# Reading a minibinder's interface with a VOC domain protein

The starting design is a 77-residue minibinder that lies along an exposed strand of its target, a VOC domain-containing protein from Pseudomonadota.

Target sequence, possibly one domain of the full protein: MPTPAPLPPISPAVYYRDPRAALEWLERAFGFGRGIVVYTPDGQVTHAELTHAGGVVMIGGYWAEFVASPPDVGGRNTQSVHVQLATGVDAHCERARQAGADILQEPADQFYGDRTYRARDPEMHVWTFGQHVRDVTPEEAAAQTGLKFEGWS

Starting binder sequence: MILSTYERDKFGAVTYKEGGHYFLEVSFRKNGKFYTLIVEFFSEEIFERHKRKFFMIFKLYAEDPDLSDESDLYGMF

In silico complex, binder last:
């Protein structure tokens, strides 16, 4: 039996008032896969691990007083999650919109060669989705922004 | 299909395969409350990578009297 591999080097945890509903919505809206779900026999989800391209996002509920979801902290985020997509960022955004996501920023090309959009989920967690669409040289970036990018390649 | 069973000191665990998914189901009594928890692993690879961690977490929680609150369990995930 091979030695189990650890989690990816970084695995964010996102906390929800209703982790079961969040798990189902995130899968439907953002296309995450399921890796692990921990639940009671009556279907209460206590922990989940969603997968994307070898990465993992952990989903949890209010298991300790130091965790909260944005509705309980004035709608603010103290972090957000960036998800890199191989392709299809525009279609991904439309899928999220149809599932009820609040699209904060429509898909748009950024000066650094990614096309990104930003959305809020039903508990007001903010997610950014990006797709690399063009390699941008330091010269090109400087021309577009008026900034220096020495040391960047 | 049952893959393994474990029963010791009022802690029970069963691993099984059903519908193409893998499961670890545990049961134990702690502080007068009976727990049943199910871990569903959505691939054989994920099951083989993680099954021992979850087993050890549940068994430690069940048996260590200093871990008395449910937050002690959920914080180990």
């Amino acid at each position: 039996m091979p030695t189990p591999a650890p989690l990816p080097p970084i695995s964010p945890a996102v906390y929800y008032r209703d982790p079961r509903a969040a798990l189902e919505w995130l899968e439907r809206a953002f296309g995450f896969g399921r890796g692990i779900v921990v639940y009671t026999p009556d279907g209460q989800v206590t922990h989940a691990e969603l997968t994307h391209a070898g990465g993992v996002v952990m989903i949890g509920g209010y298991w300790a007083e130091f965790v909260a979801s944005p509705p309980d902290v004035g709608g603010r985020n103290t972090q957000s999650v960036h998800v890199q997509l191989a392709t299809g960022v525009d279609a991904h955004c439309e899928r999220a919109r149809q599932a009820g996501a609040d699209i904060l920023q429509e898909p748009a090309d950024q000066f650094y060669g990614d096309r990104t959009y930003r959305a809020r989920d039903p508990e007001m967690h903010v997610w950014t989705f990006g797709q690399h669409v063009r390699d941008v040289t330091p010269e090109e970036a400087a021309a577009q922004t008026g900034l220096k990018f020495e040391g960047w390649s | 299909m049952i893959l393994s069973t474990y029963e010791r000191d009022k802690f029970g665990a069963v691993t099984y395969k059903e519908g193409g998914h893998y499961f670890l189901e545990v049961s134990f009594r702690k502080n007068g409350k009976f727990y049943t928890l199910i871990v569903e692993f959505f691939s054989e690879e994920i099951f083989e990578r993680h099954k021992r961690k979850f087993f050890m977490i549940f068994k430690l929680y069940a048996e260590d009297p200093d871990l008395s609150d449910e937050s002690d369990l959920y914080g180990m995930f």

The binder's fourth strand and the loop after it pair with the target through backbone hydrogen bonds: binder Ile38, Glu40 and Phe42 meet target Tyr39, Val37 and Gly35, respectively. The binder's first helix covers target Ile36 and Val38, its second reaches target Thr46 and Trp63, and its terminal Phe77 rests on target Val38 and His47.

All structures and effects on binding described here come from computational prediction, not from experiments. Each mutant is built on the best design so far, called the baseline, and compared with it. Changes always refer to the binder.

## 1. E45D+F77L

E45D+F77L outperforms the starting design in silico and becomes the baseline. In the first helix, the shorter Asp45 touches target Pro4, whereas Glu45 has no steady partner. At the C-terminus, Leu77 keeps the phenylalanine's contact with target His47 but gives up Val38. This mutant alone cannot show which change helps.

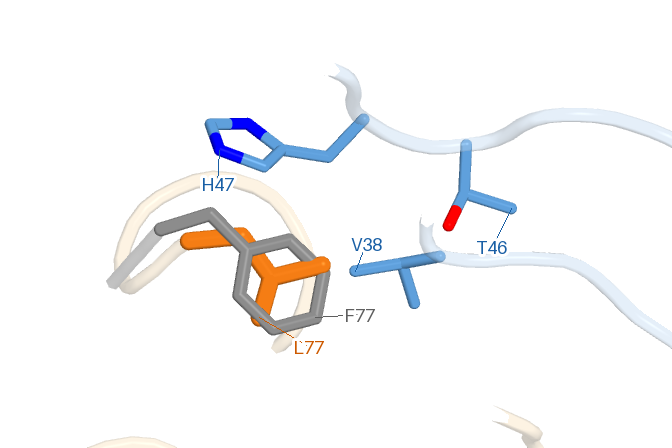
F77L beside target Val38, Thr46 and His47, with the old side chain gray, the new one orange and target residues blue. Here and below, any dashes link polar atoms that lie close in one sampled model; the text goes by what most predictions agree on, which may be fewer bonds.

## 2. F23S

F23S is predicted to weaken binding and is dropped. Phe23, in the third strand, only grazes target Tyr39, and serine loses even that. The ring may also support the binder's own sheet in a way that a small polar group cannot.

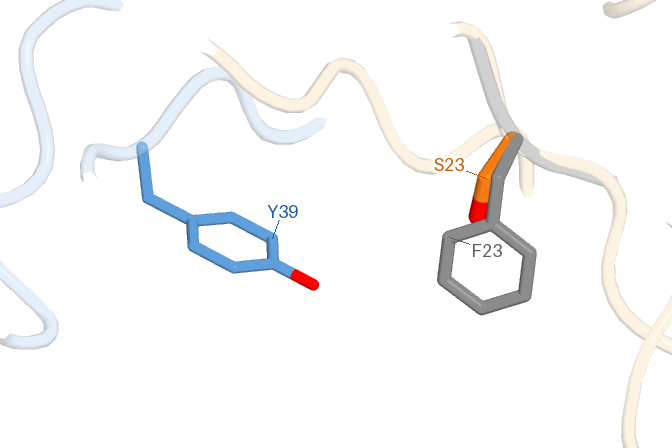
F23S with target Tyr39.

## 3. F42M+L77M

Together, F42M+L77M underperform in silico, so the baseline stands. In the loop, Met42 keeps the backbone bond and the contacts with target Arg34 and Gly35, but misses Val37. Met77 regains target Val38, while binder Arg49 leaves target Ala5. A flexible chain may cover the strand less well than a flat ring, though either change could be responsible.

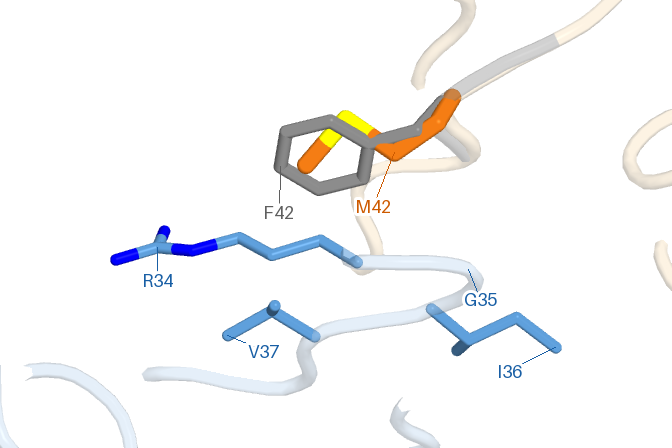
F42M beside target Arg34, Gly35, Ile36 and Val37.

## 4. E40V+I46W

E40V+I46W is predicted to destabilize the complex and is not kept. In the first helix, Trp46 retains target Gly35 and Ile36 and adds Glu49, Thr51 and Val56. Val40 keeps its backbone bond and now leans on target Tyr39, which loses its packing with binder Ile38. Binder Leu37 also reaches target Thr40. Touching more of the target does not guarantee a better fit.

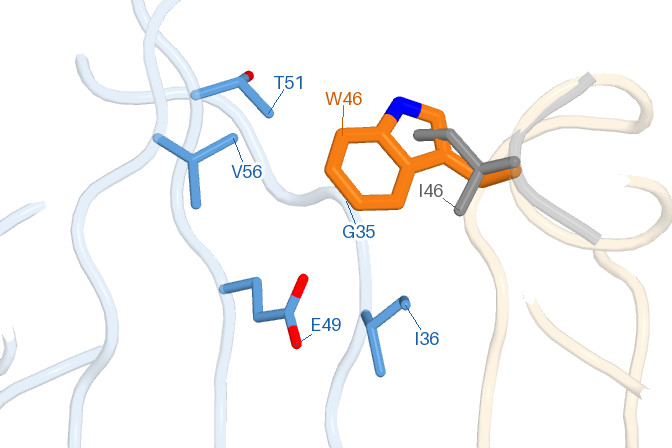
I46W among target Gly35, Ile36, Glu49, Thr51 and Val56.

## 5. F42L+F54W

F42L+F54W underperforms by a wide margin in silico and is discarded. In the baseline, Phe42 covers target Arg34, Gly35 and Val37, while Phe54, in the first helix, sits against target Ile36, Val38 and His47. The mutant cannot be placed reliably on the target. Shrinking one hydrophobic side chain while enlarging another may spoil the match in shape.

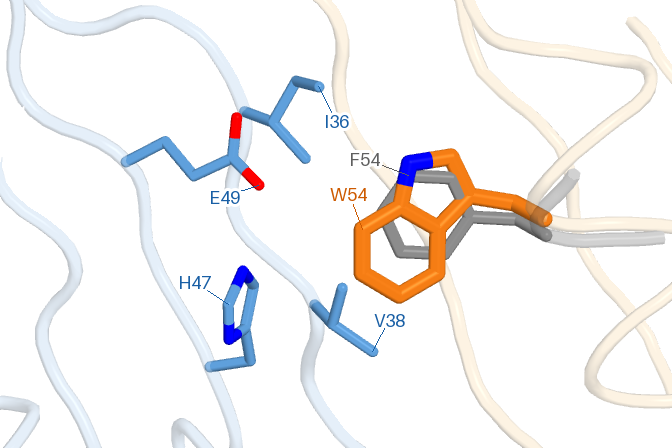
F54W with target Ile36, Val38, His47 and Glu49.

## 6. V39P+F42Y

V39P+F42Y is predicted to weaken binding greatly, leaving the baseline in place. Tyr42 preserves the phenylalanine's contacts and adds a hydrogen bond to target Arg34. Pro39 still meets target Val38, but binder Ile38 no longer rests against target Tyr39. Proline restricts the backbone and lacks an amide hydrogen, so distortion of the pairing strand is a plausible cause, although its effect is not isolated.

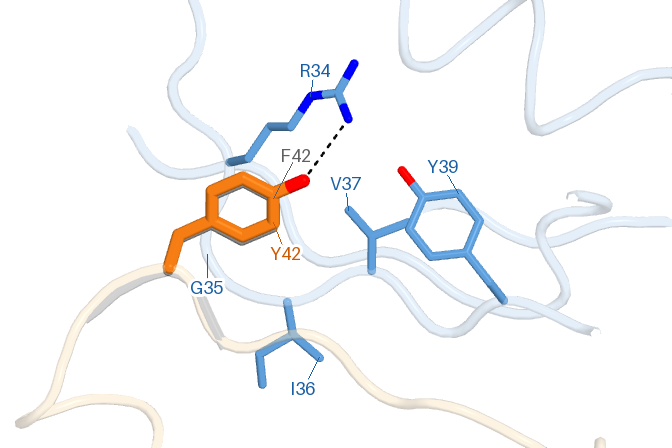
F42Y alongside target Arg34, Gly35, Ile36, Val37 and Tyr39.

## 7. M56E

M56E is predicted to strengthen binding substantially and joins E45D+F77L in the baseline. Neither methionine nor glutamate at this first-helix position has a steady target contact, so the contacts do not explain the gain. Glutamate might favor the binder's own fold by suiting a solvent-facing part of the helix.

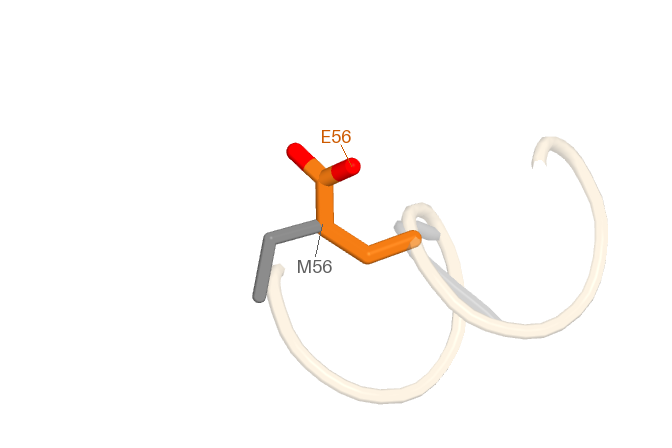
M56E, with no target residue near enough to be drawn.

## 8. D45E

The reversion D45E performs about like the baseline in silico, and Asp45 stays. Aspartate only brushes target Pro4, and glutamate gives up that contact at no evident cost. This suggests that F77L mattered more in the first mutant, although the background now includes M56E.

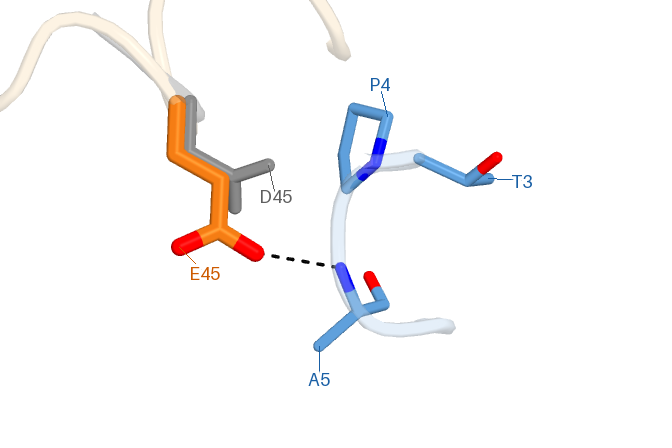
D45E near target Thr3, Pro4 and Ala5.

## 9. V39K

V39K is predicted to destabilize the complex severely and is rejected. Val39 sits within the pairing strand against target Val38, and with lysine there, no dependable binding arrangement emerges. The likely problem is a long, charged side chain in a place suited to a compact, hydrophobic one.

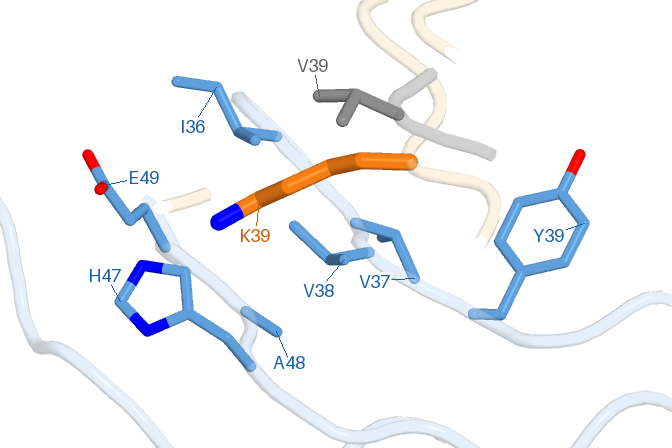
V39K laid onto the earlier design's pose, near target residues including Ile36, Val38, His47 and Glu49.

## 10. E40L+F42D

With E40L+F42D, the design underperforms heavily in silico, and neither change is kept. Leu40 meets target Tyr39 while binder Ile38 loses its packing there, and Asp42 loses target Val37. Both positions keep their backbone bonds. Elsewhere, binder Arg49 and His50 engage target Ala5, and binder Lys53 forms a salt bridge with target Glu49. These additions apparently cannot offset the losses along the strand.

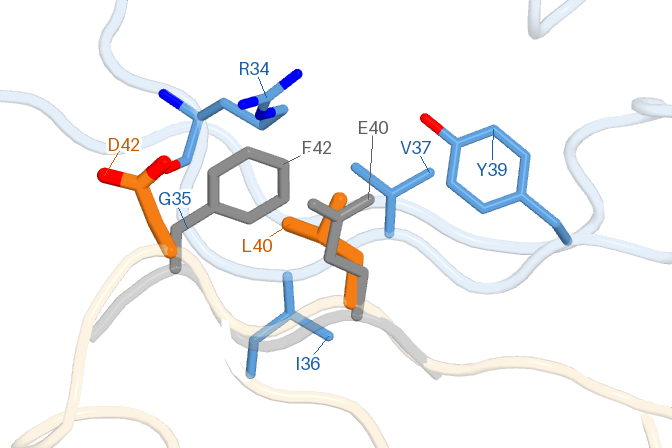
E40L+F42D with target Arg34, Gly35, Ile36, Val37 and Tyr39.

## 11. I38W

I38W is predicted to weaken binding, so isoleucine remains. Trp38 preserves the backbone bond and packing with target Tyr39 and extends to Thr40 and Pro41. However, binder Thr36 loses target Pro41, and binder Ser71 loses target Trp63. The bulky ring may nudge the binder away from its other supports.

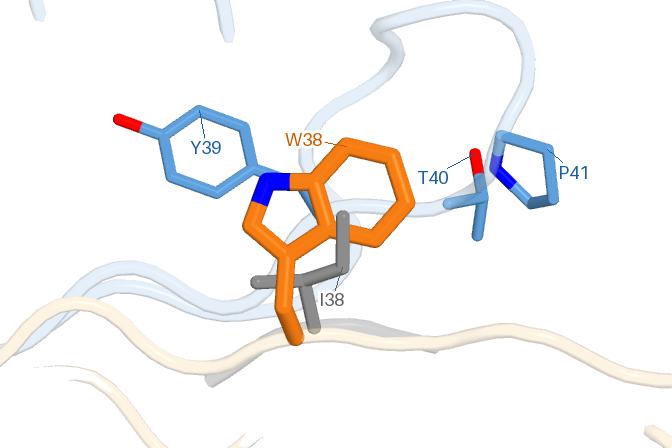
I38W beside target Tyr39, Thr40 and Pro41.

## 12. T36V

T36V leaves predicted binding essentially unchanged and is not adopted. Threonine and valine have similar branched shapes, and both touch target Pro41 from the fourth strand. The hydroxyl group appears to matter little here.

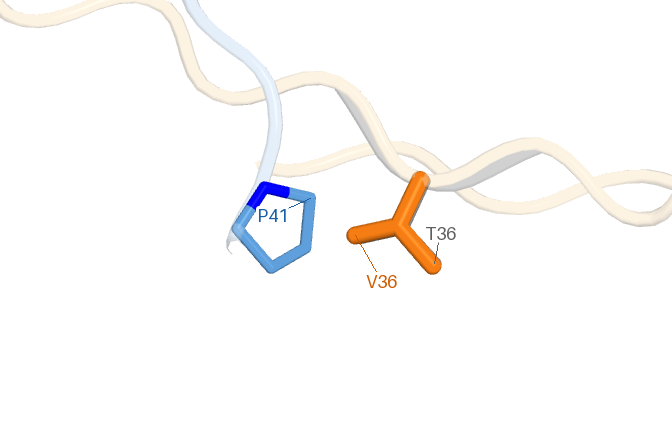
T36V next to target Pro41.

## 13. R8K

R8K makes no appreciable difference in silico, and Arg8 is retained. This first-strand position has no lasting contact with the target in either form. The swap also preserves the positive charge, which fits a neutral result.

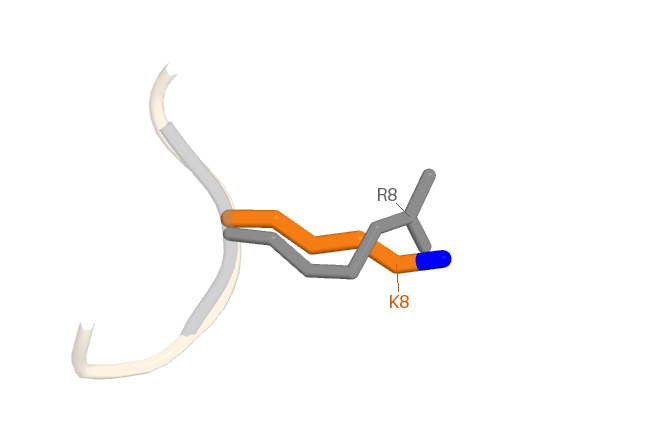
R8K, with no target residue within drawing range.

## 14. E40I

E40I is predicted to weaken binding sharply and is set aside. The backbone bond to target Val37 survives, but Ile40 contacts target Tyr39 and binder Ile38 loses its packing on that ring. Binder Leu37 gains target Thr40 and binder Lys53 bridges to target Glu49, without rescuing the design. Valine and leucine at position 40 show the same exchange at Tyr39, suggesting that hydrophobic side chains here disturb a better arrangement.

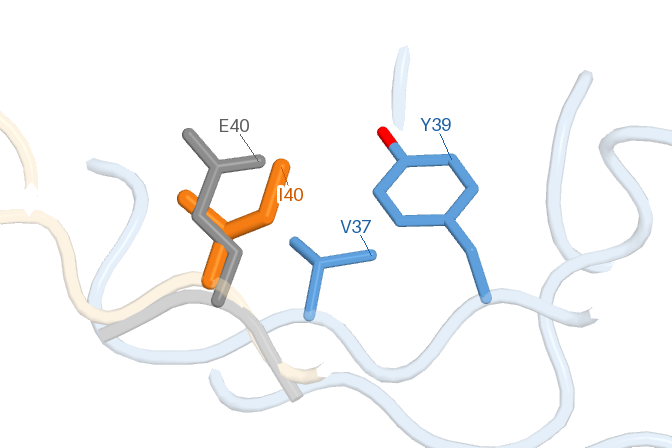
E40I with target Val37 and Tyr39.

## 15. E40W

In silico, E40W underperforms drastically, so Glu40 stays. Glutamate's backbone bonds to target Val37, whereas the tryptophan mutant's placement is too uncertain to read contacts from. The result is consistent with this strand position disfavoring hydrophobic replacements.

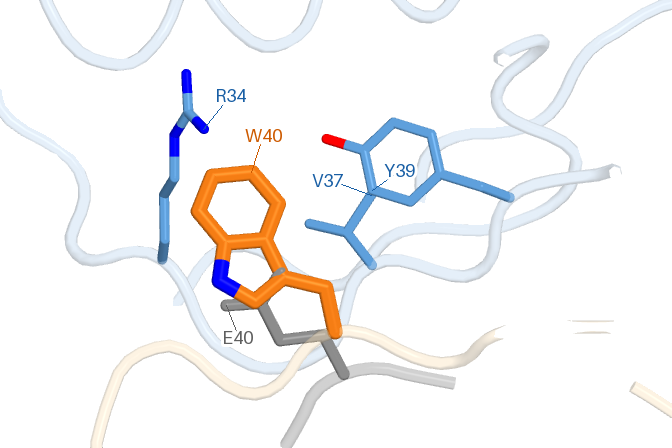
E40W near target Arg34, Val37 and Tyr39.

## 16. F42L+Y74W

F42L+Y74W is predicted to destabilize the complex greatly and is not carried forward. In the second helix, Trp74 touches target Thr46 and Trp63 just as tyrosine does. Leu42 holds on to target Arg34 and Gly35 but, like methionine and aspartate, loses Val37. That pattern points toward the missing ring at position 42, without excluding a cost from Trp74.

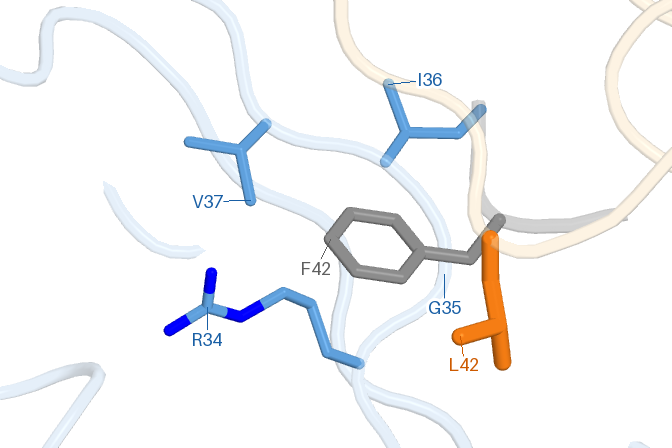
F42L beside target Arg34, Gly35, Ile36 and Val37.

## 17. D45A

D45A comes out about level with the baseline in silico and is not taken up. Alanine drops the faint contact with target Pro4, while binder Arg49 picks up target Pro6. Since aspartate, glutamate and alanine fare alike, position 45 seems not to need a charge.

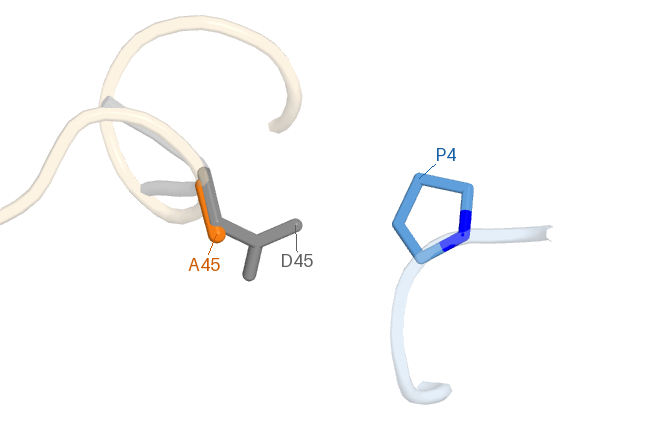
D45A with target Pro4.

## 18. I38L+R49M

I38L+R49M underperforms in silico, and the baseline holds. Leu38 keeps the backbone bond and packing with target Tyr39. In the first helix, Met49 trades arginine's light contacts with target Pro4, Ala5 and Leu7 for contact with Pro6. Binder Leu37 gains target Thr40, but binder Thr36 loses target Pro41, as it does with I38W. Isoleucine's shape may help seat this end of the strand, though the two changes cannot be separated.

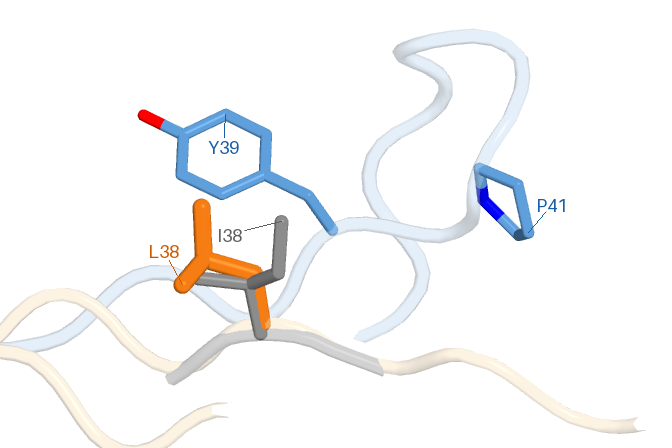
I38L near target Tyr39 and Pro41.

## The resulting design

The best design is mutant 7, which carries E45D+M56E+F77L. It far outperforms the starting design in silico, and its interface is predicted with confidence.

Final binder sequence: MILSTYERDKFGAVTYKEGGHYFLEVSFRKNGKFYTLIVEFFSEDIFERHKRKFFEIFKLYAEDPDLSDESDLYGML

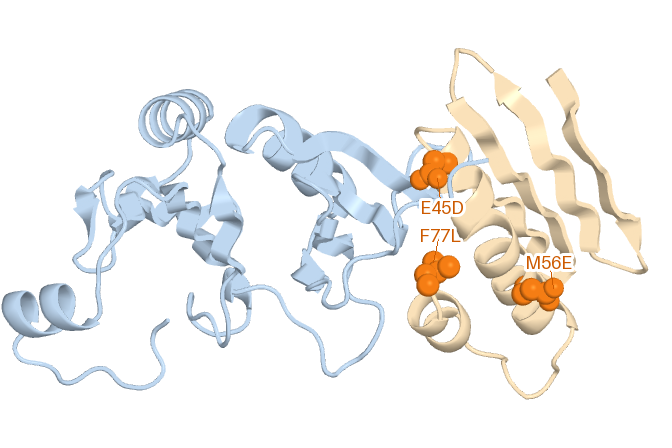
The whole final complex, with the target pale blue, the binder pale orange and the side chains changed by E45D+M56E+F77L as orange spheres.

## What this target wants from a binder

The predictions favor a binder that pairs its backbone with target Gly35, Val37 and Tyr39. Along that stretch, they prefer compact, branched hydrophobic residues at binder positions 38 and 39: isoleucine against target Tyr39 and valine against target Val38. Binder position 40 does best as glutamate, although only hydrophobic alternatives are sampled. Phenylalanine is favored at 42, where it spans target Arg34, Gly35 and Val37. Every mutant replacing it underperforms, but each also carries a second change.

Around the strand, binder Phe41, Ile46, His50 and Phe54 cover target Ile36 with rings and nonpolar surface, while binder Ser71 and Tyr74 meet target Trp63. Leucine appears to suit position 77, against target His47. The clearest gain from a single change comes from glutamate at binder position 56, which has no steady target contact. Binder positions 8, 36 and 45 tolerate the modest swaps tried.

The predictions argue against lysine or, probably, proline at 39, hydrophobic residues at 40 and tryptophan at 38. Tryptophan at 46, 54 or 74 is also suspect, on the evidence of paired changes only. Overall, they favor preserving the fit along the paired strand over reaching for extra contacts with larger side chains.